# Shaping a minibinder for a DUF86 protein

The target is a DUF86 domain-containing protein from Methanocaldococcaceae, possibly just one domain of it. Its site is a helical surface mixing hydrophobic and charged side chains, which a 77-residue minibinder covers mainly with beta strands.

Target sequence: MLWYDTETKELFQTLQVCVDVAMDVVAMLVKDVGLNVEDDYTNIEKLLNHNIITKEEATLLKQYNGLRNAIVHKYDKLNLEVVKEGLKRIDELYEIIIKLIEFYEKVEQ

Starting binder: SPFLRPDARLLKRVEMDMGNQRLIIERWEDEDGNRLRSLEVTDRDTGRTEVFQMLVLPSGRIILRVDGVEFVLDLAQ

Computed backbone of the complex, before any changes:
């Protein structure tokens, strides 16, 4: 007895993986610039405070981290409208992840 | 199924090694405005690779491809 069909579950898992990747890249960058790695929200703030990401980028990352947490903890209560709103900005999330990876490549020298 | 149209253009490709994982992220777009997003994650401890691909159509329709299996979501309604 499934709350969502298979396609919707795959979308939720894809979104979760994308956000987990984003948080892992953020944590790696915090470490590489010589800062202590902490929780995801704190790590995002550290990159913002060091001008590595913009305020808009930090806000989006925090929103996606919240969505990921909702998917993990409230899976059977997450409604489709919340997911549809999250998907509207998925291109921006991919762009931030790519930007951070490119920044990491420069720092690793 | 023409998941990635022949006229699609690679906009960006990045790779990152994170110790126990390797990431490849790609963005593609075709002339119809279809946007393909691809995330490949390889677990170095197990050697397992997963590929998550999302094609977003201007209508809002989403086609997912996970390890070669396609799923269609219609979120335009």
């Amino acid at each position: 007895m499934l709350w969502y069909d298979t396609e919707t579950k795959e979308l939720f898992q894809t979104l979760q993986v994308c956000v987990d990747v984003a948080m892992d890249v953020v944590a790696m960058l915090v470490k590489d610039v010589g800062l202590n790695v902490e929780d995801d929200y704190t790590n995002i703030e550290k990159l913002l405070n060091h001008n590595i990401i913009t305020k808009e980028e930090a806000t989006l990352l925090k929103q996606y981290n919240g969505l990921r947490n909702a998917i993990v903890h409230k899976y059977d209560k997450l409604n489709l409208e919340v997911v549809k709103e999250g998907l509207k900005r998925i291109d921006e999330l991919y762009e931030i992840i790519i930007k951070l990876i490119e920044f990491y490549e420069k720092v690793e020298q | 199924s023409p998941f990635l149209r022949p006229d699609a253009r690679l906009l960006k490709r990045v790779e990152m090694d994170m110790g126990n994982q390797r990431l490849i992220i790609e963005r593609w777009e075709d002339e119809d405005g279809n946007r393909l997003r691809s995330l490949e994650v390889t677990d170095r401890d197990t050697g397992r690779t997963e590929v998550f691909q999302m094609l977003v159509l201007p209508s809002g329709r989403i086609i997912l491809r996970v390890d070669g299996v396609e799923f269609v979501l219609d979120l335009a309604q």

Every structure and binding effect here comes from computation rather than experiment. Each variant is built from, and compared with, the current lead, initially the starting binder.

## V to F at position 56

Is the binder predicted to bind better with this change? Yes, better. On strand 4, valine makes no steady contact, whereas phenylalanine reaches target I90, probably adding hydrophobic burial. This variant becomes the current lead.

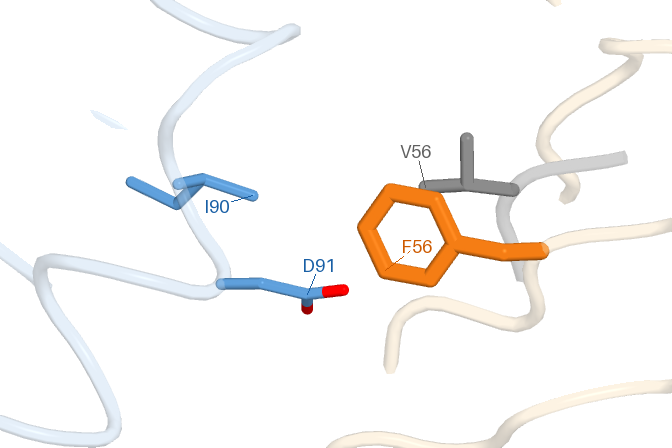
V to F at position 56 near target I90 and D91, with the old side chain gray, the new one orange and target residues blue. These views use one predicted model apiece and draw its polar contacts as dashes; only those that persist from model to model count as bonds in the text.

## Q to V at position 21, I to F at 25, F to Y at 52, L to R at 64

How do these changes look for predicted binding? Poor; it deteriorates, and they are dropped. Binder F25 gains target V21 and I101 but loses I98. Binder Y52 loses target T14, which binder R64 now hydrogen bonds, and position 21 gives up a marginal contact. No single change can be blamed.

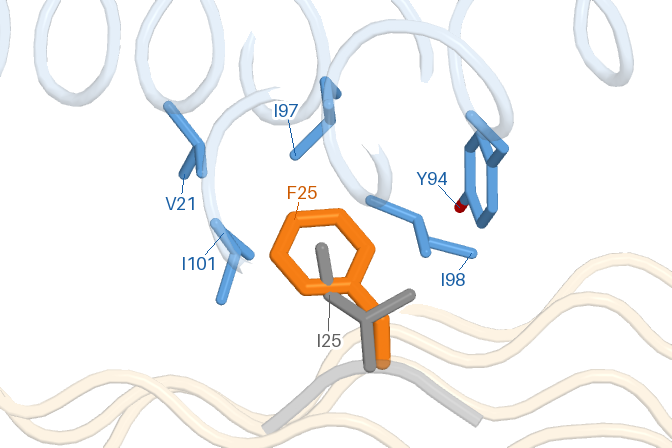
I to F at position 25, with target V21, Y94, I97, I98 and I101.

## L to I at position 75

Does predicted binding rise after this change? No, it stays flat, so leucine remains. Either side chain at this loop position rests against target K84 and L87, suggesting that branching matters little here.

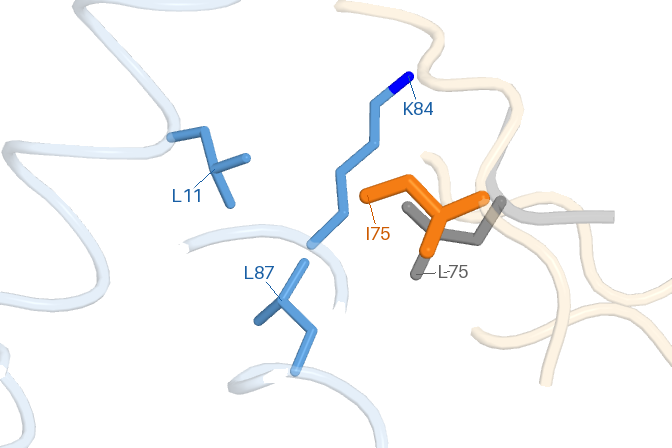
L to I at position 75, with target L11, K84 and L87.

## I to V at position 25

Can this change be regarded as beneficial? No, it is predicted to be inconsequential, and isoleucine stays. The shorter side chain on strand 2 loses target I97 but keeps Y94 and I98, which apparently suffices.

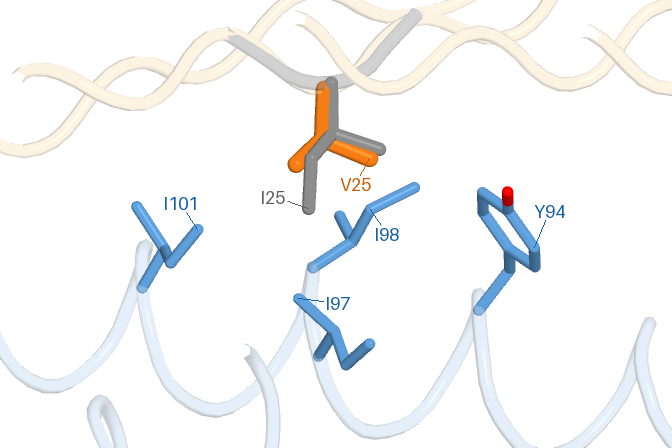
I to V at position 25, with target Y94, I97, I98 and I101.

## R to Q at position 35

Is this variant predicted to bind more strongly? No, it appears to bind more weakly and is set aside. Arginine on strand 3 forms a salt bridge with target D91, while neutral glutamine finds no steady partner. Losing that charge pair is the likely cost, although nearby packing also shifts.

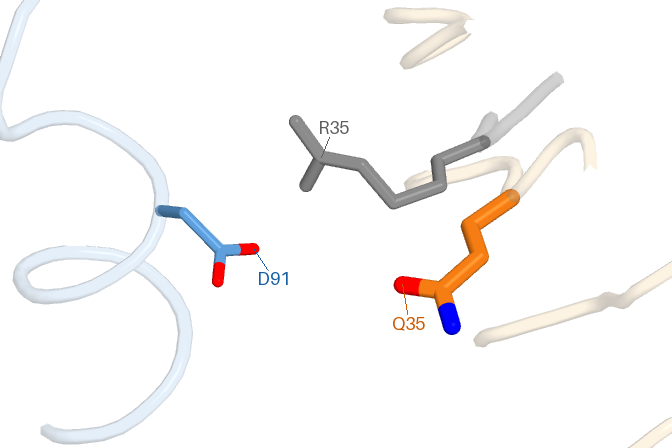
R to Q at position 35, with target D91.

## E to P at position 15

Is binding expected to be better with this change? No, far worse, so glutamate stays. Both residues only graze target I101 and E105, and the loss of binder V14's contact with target E102 explains little. Proline lacks a backbone amide hydrogen and may distort strand 1.

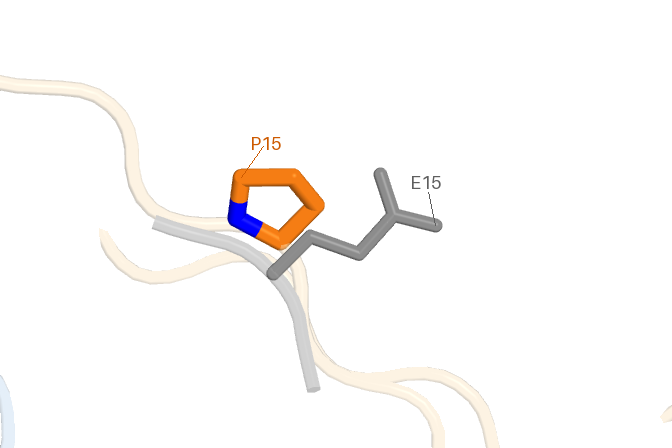
E to P at position 15, with no target residue close enough to draw.

## L to H at position 23, R to E at 37, L to A at 39, F to D at 52

How does this combination look? Very poor; predicted binding deteriorates sharply, and it is discarded. The variant cannot be placed reliably on the target, so its contacts are unknown. In the current lead, binder L23, L39 and F52 cover a patch formed by target T14, V17, C18 and V21, while binder R37 pairs with target D91. Stripping hydrophobic cover and reversing that charge plausibly both hurt.

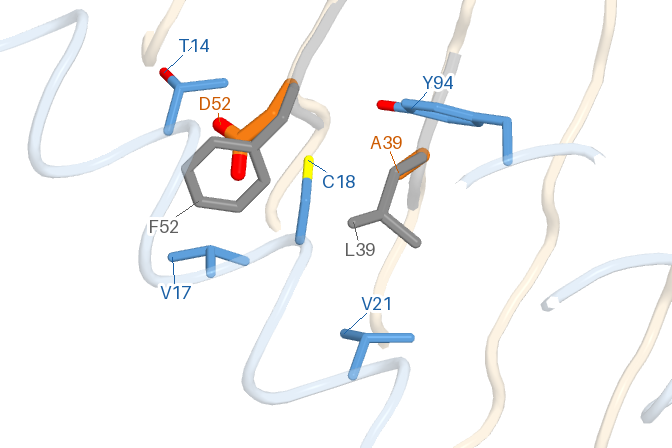
F to D at position 52 and L to A at 39, laid onto the earlier design's pose, with target T14, V17, C18, V21 and Y94.

## L to F at position 64

Does modelled binding rise after this change? No, it holds level, and leucine is retained. On strand 5, phenylalanine keeps target L11 and trades E10 for T14 and L87. Other binder residues lose contact with those same new partners, so the ring seems merely to redistribute packing.

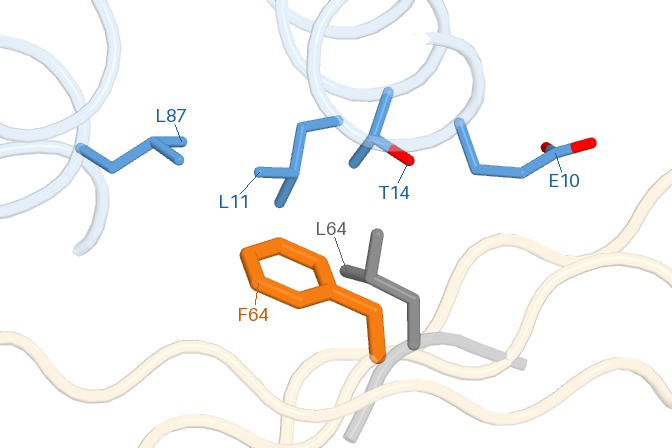
L to F at position 64, with target E10, L11, T14 and L87.

## R to Y at position 37

Can this change be considered beneficial? Yes, it is predicted to help, making this variant the current lead. Arginine pairs with target D91 and lies against Y94. Tyrosine gives up the salt bridge but packs against target D91, Y94 and E95, and hydrogen bonds to E95. A broad ring with a polar tip seems to suit this mixed surface.

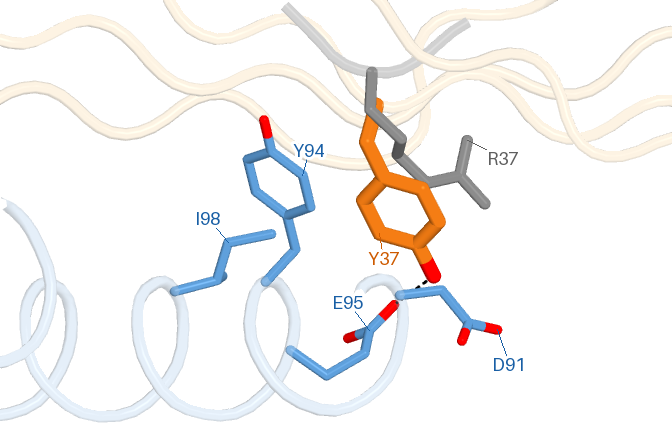
R to Y at position 37, with target D91, Y94, E95 and I98.

## L to F at position 23, E to I at 50, M to S at 54, F to E at 56

Is this variant predicted to bind more strongly? No, more weakly, and it is not kept. Contacts at binder positions 23 and 50 hardly change. Binder S54 loses methionine's packing against target L87 and I90, and binder E56 puts a negative charge beside target D91. Lost burial and repulsion are plausible causes, though neither is isolated.

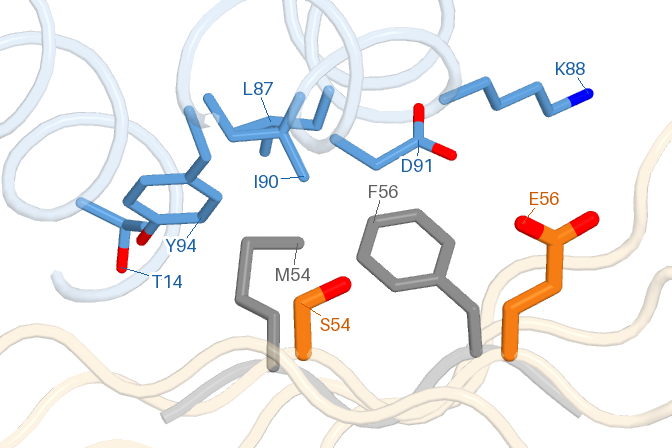
M to S at position 54 and F to E at 56, with target T14, L87, K88, I90, D91 and Y94.

## F to I at position 71

Is the binder expected to bind better with this change? No, about the same, so the current lead stands. Isoleucine on strand 6 keeps target E7 and E10 but loses T6, a contact that appears dispensable.

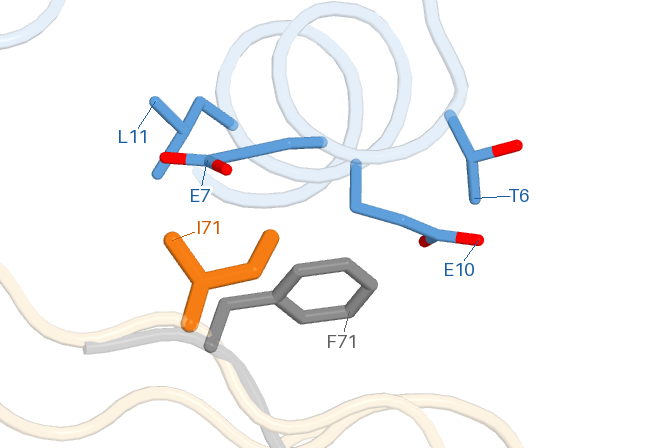
F to I at position 71, with target T6, E7, E10 and L11.

## V to A at position 66

How does this change look for predicted binding? Unremarkable, with binding unchanged, so valine stays. On strand 5, valine only brushes target E10 and T14, and alanine brushes just E10. There is probably little to lose.

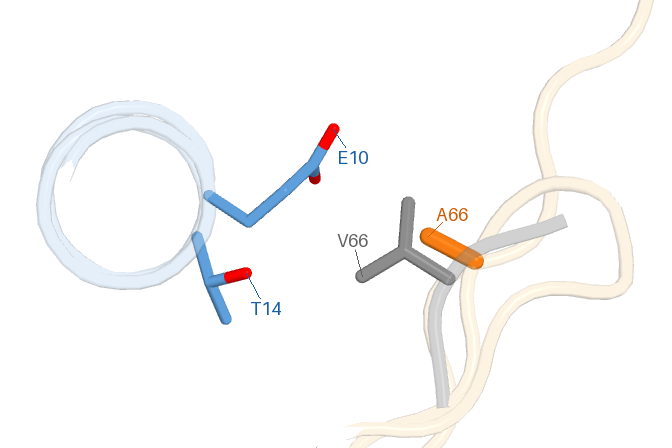
V to A at position 66, with target E10 and T14.

## K to R at position 12, F to H at 52, M to H at 54, F to I at 71

Does predicted binding rise after these changes? Yes, it rises, and all pass into the current lead. Binder R12 keeps lysine's salt bridge to target E102, adds one to E95 and packs against I98. On strand 4, binder H52 retains packing with target T14 and V17 while hydrogen bonding to T14. Binder H54 keeps target I90, loses L87 and hydrogen bonds to T14 and Y94. Binder I71 trades target T6 for L11.

Since the change at 71 is neutral alone, the new polar pairings probably account for the gain, but their shares are unknown.

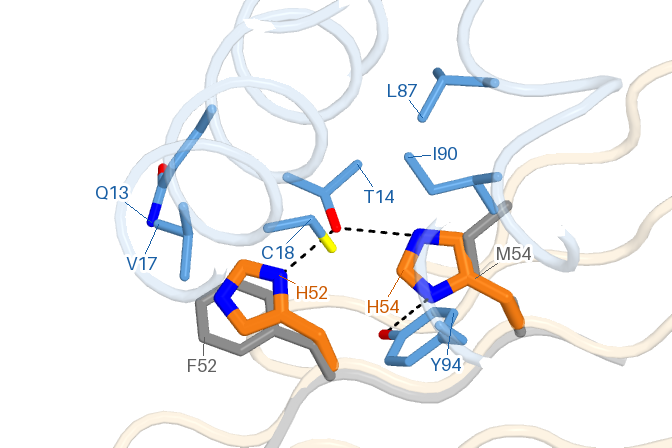
M to H at position 54 and F to H at 52, with target Q13, T14, V17, C18, L87, I90 and Y94.

## R to F at position 12, D to N at 17, M to L at 18, I to M at 25

Can these changes be regarded as beneficial? No, together they are predicted to be inconsequential and are not adopted. Binder F12 replaces the salt bridges with packing against target I98, I101 and E102. Binder L18 gains target V21 and V25, binder M25 loses target I98, and binder N17 makes no steady contact. Added packing may offset the lost charge pairs.

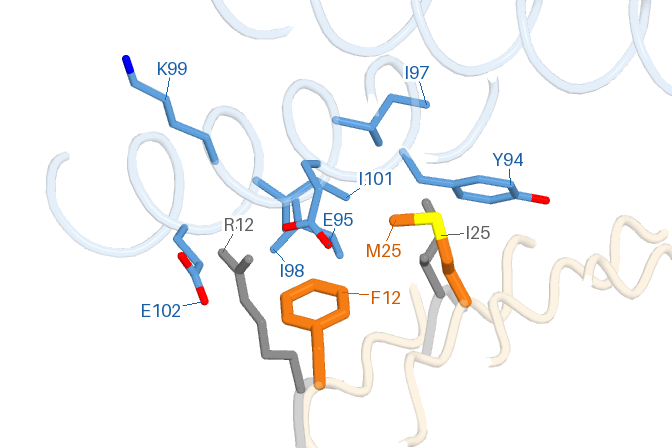
R to F at position 12 and I to M at 25, with target Y94, E95, I97, I98, K99, I101 and E102.

## M to L at position 18

Is this variant predicted to bind more strongly? No, it appears comparable, and methionine stays. Both loop residues lie against target D24 and M28, so either hydrophobic side chain seems adequate.

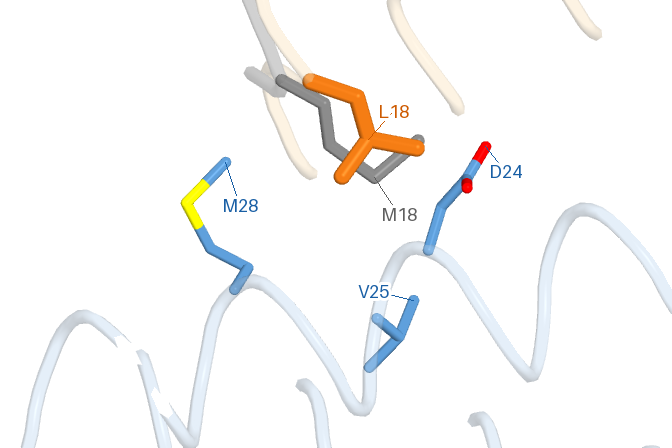
M to L at position 18, with target D24, V25 and M28.

## Q to D at position 21, R to M at 35, E to P at 50, L to Q at 75

Is binding expected to be better with these changes? No, far worse, and they are rejected. Binder M35 loses the salt bridge to target D91, binder P50 loses a hydrogen bond to target Q13, and binder Q75 scarcely reaches target K88, where leucine packs. Binder D21 has no steady partner. The loss at 35 echoes the glutamine variant, and proline may also disturb strand 4.

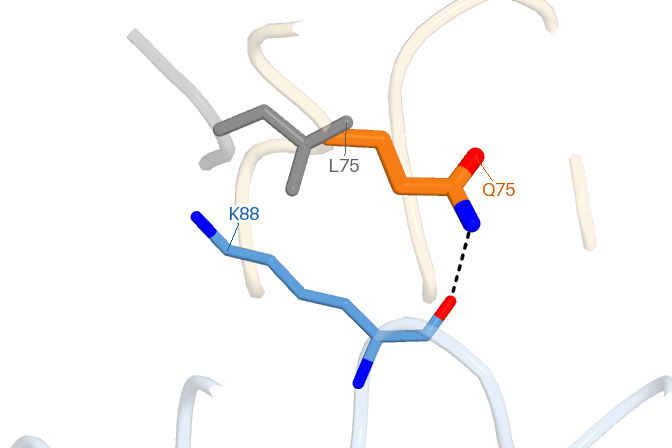
L to Q at position 75, with target K88.

## M to L at position 16, Y to R at 37, H to R at 52, V to G at 69

How does this combination look for predicted binding? Very poor; it deteriorates greatly, so the current lead stands. Binder L16 loses target V25, and binder G69 loses target E10. Binder R37 regains the salt bridge to target D91 but surrenders E95 and I98, undoing an earlier improvement. Binder R52 keeps histidine's contacts and adds a salt bridge to target E10. The new charge pairs apparently cannot compensate for the other effects.

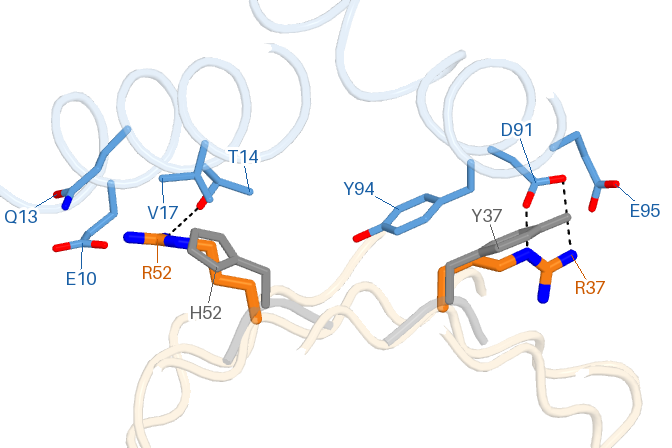
H to R at position 52 and Y to R at 37, with target E10, Q13, T14, V17, D91, Y94 and E95.

## The final design

The best design overall carries K to R at position 12, R to Y at 37, F to H at 52, M to H at 54, V to F at 56 and F to I at 71. It is predicted to bind far better than the starting binder, with a confidently modelled interface.

Final binder: SPFLRPDARLLRRVEMDMGNQRLIIERWEDEDGNRLYSLEVTDRDTGRTEVHQHLFLPSGRIILRVDGVEIVLDLAQ

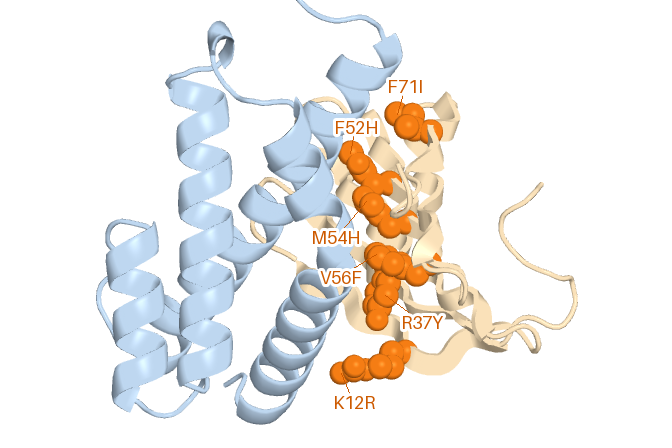
The whole final complex, with the target pale blue, the binder pale orange and side chains that differ from the start as orange spheres.

## What this target wants

The predictions favor hydrophobic cover interspersed with well-placed polar groups. Binder positions 14, 16, 23, 25 and 39 supply nonpolar side chains to the surface around target V21, V25, I98 and I101. The clearest individual preferences are phenylalanine at 56 against target I90, tyrosine at 37 against target Y94 and E95, and arginine at 35 paired with target D91.

Histidines at binder positions 52 and 54, hydrogen bonding around target T14 and Y94, are favored as a group with arginine at 12 facing target E95 and E102. Binder positions 18, 25, 64, 66, 71 and 75 tolerate the single hydrophobic swaps tried.

The predictions argue against proline at binder position 15 and against removing the charge at 35. Less certainly, because the evidence comes from combined changes, they disfavor acidic side chains near target D91 and small or acidic replacements at the packed positions of strands 3 and 4.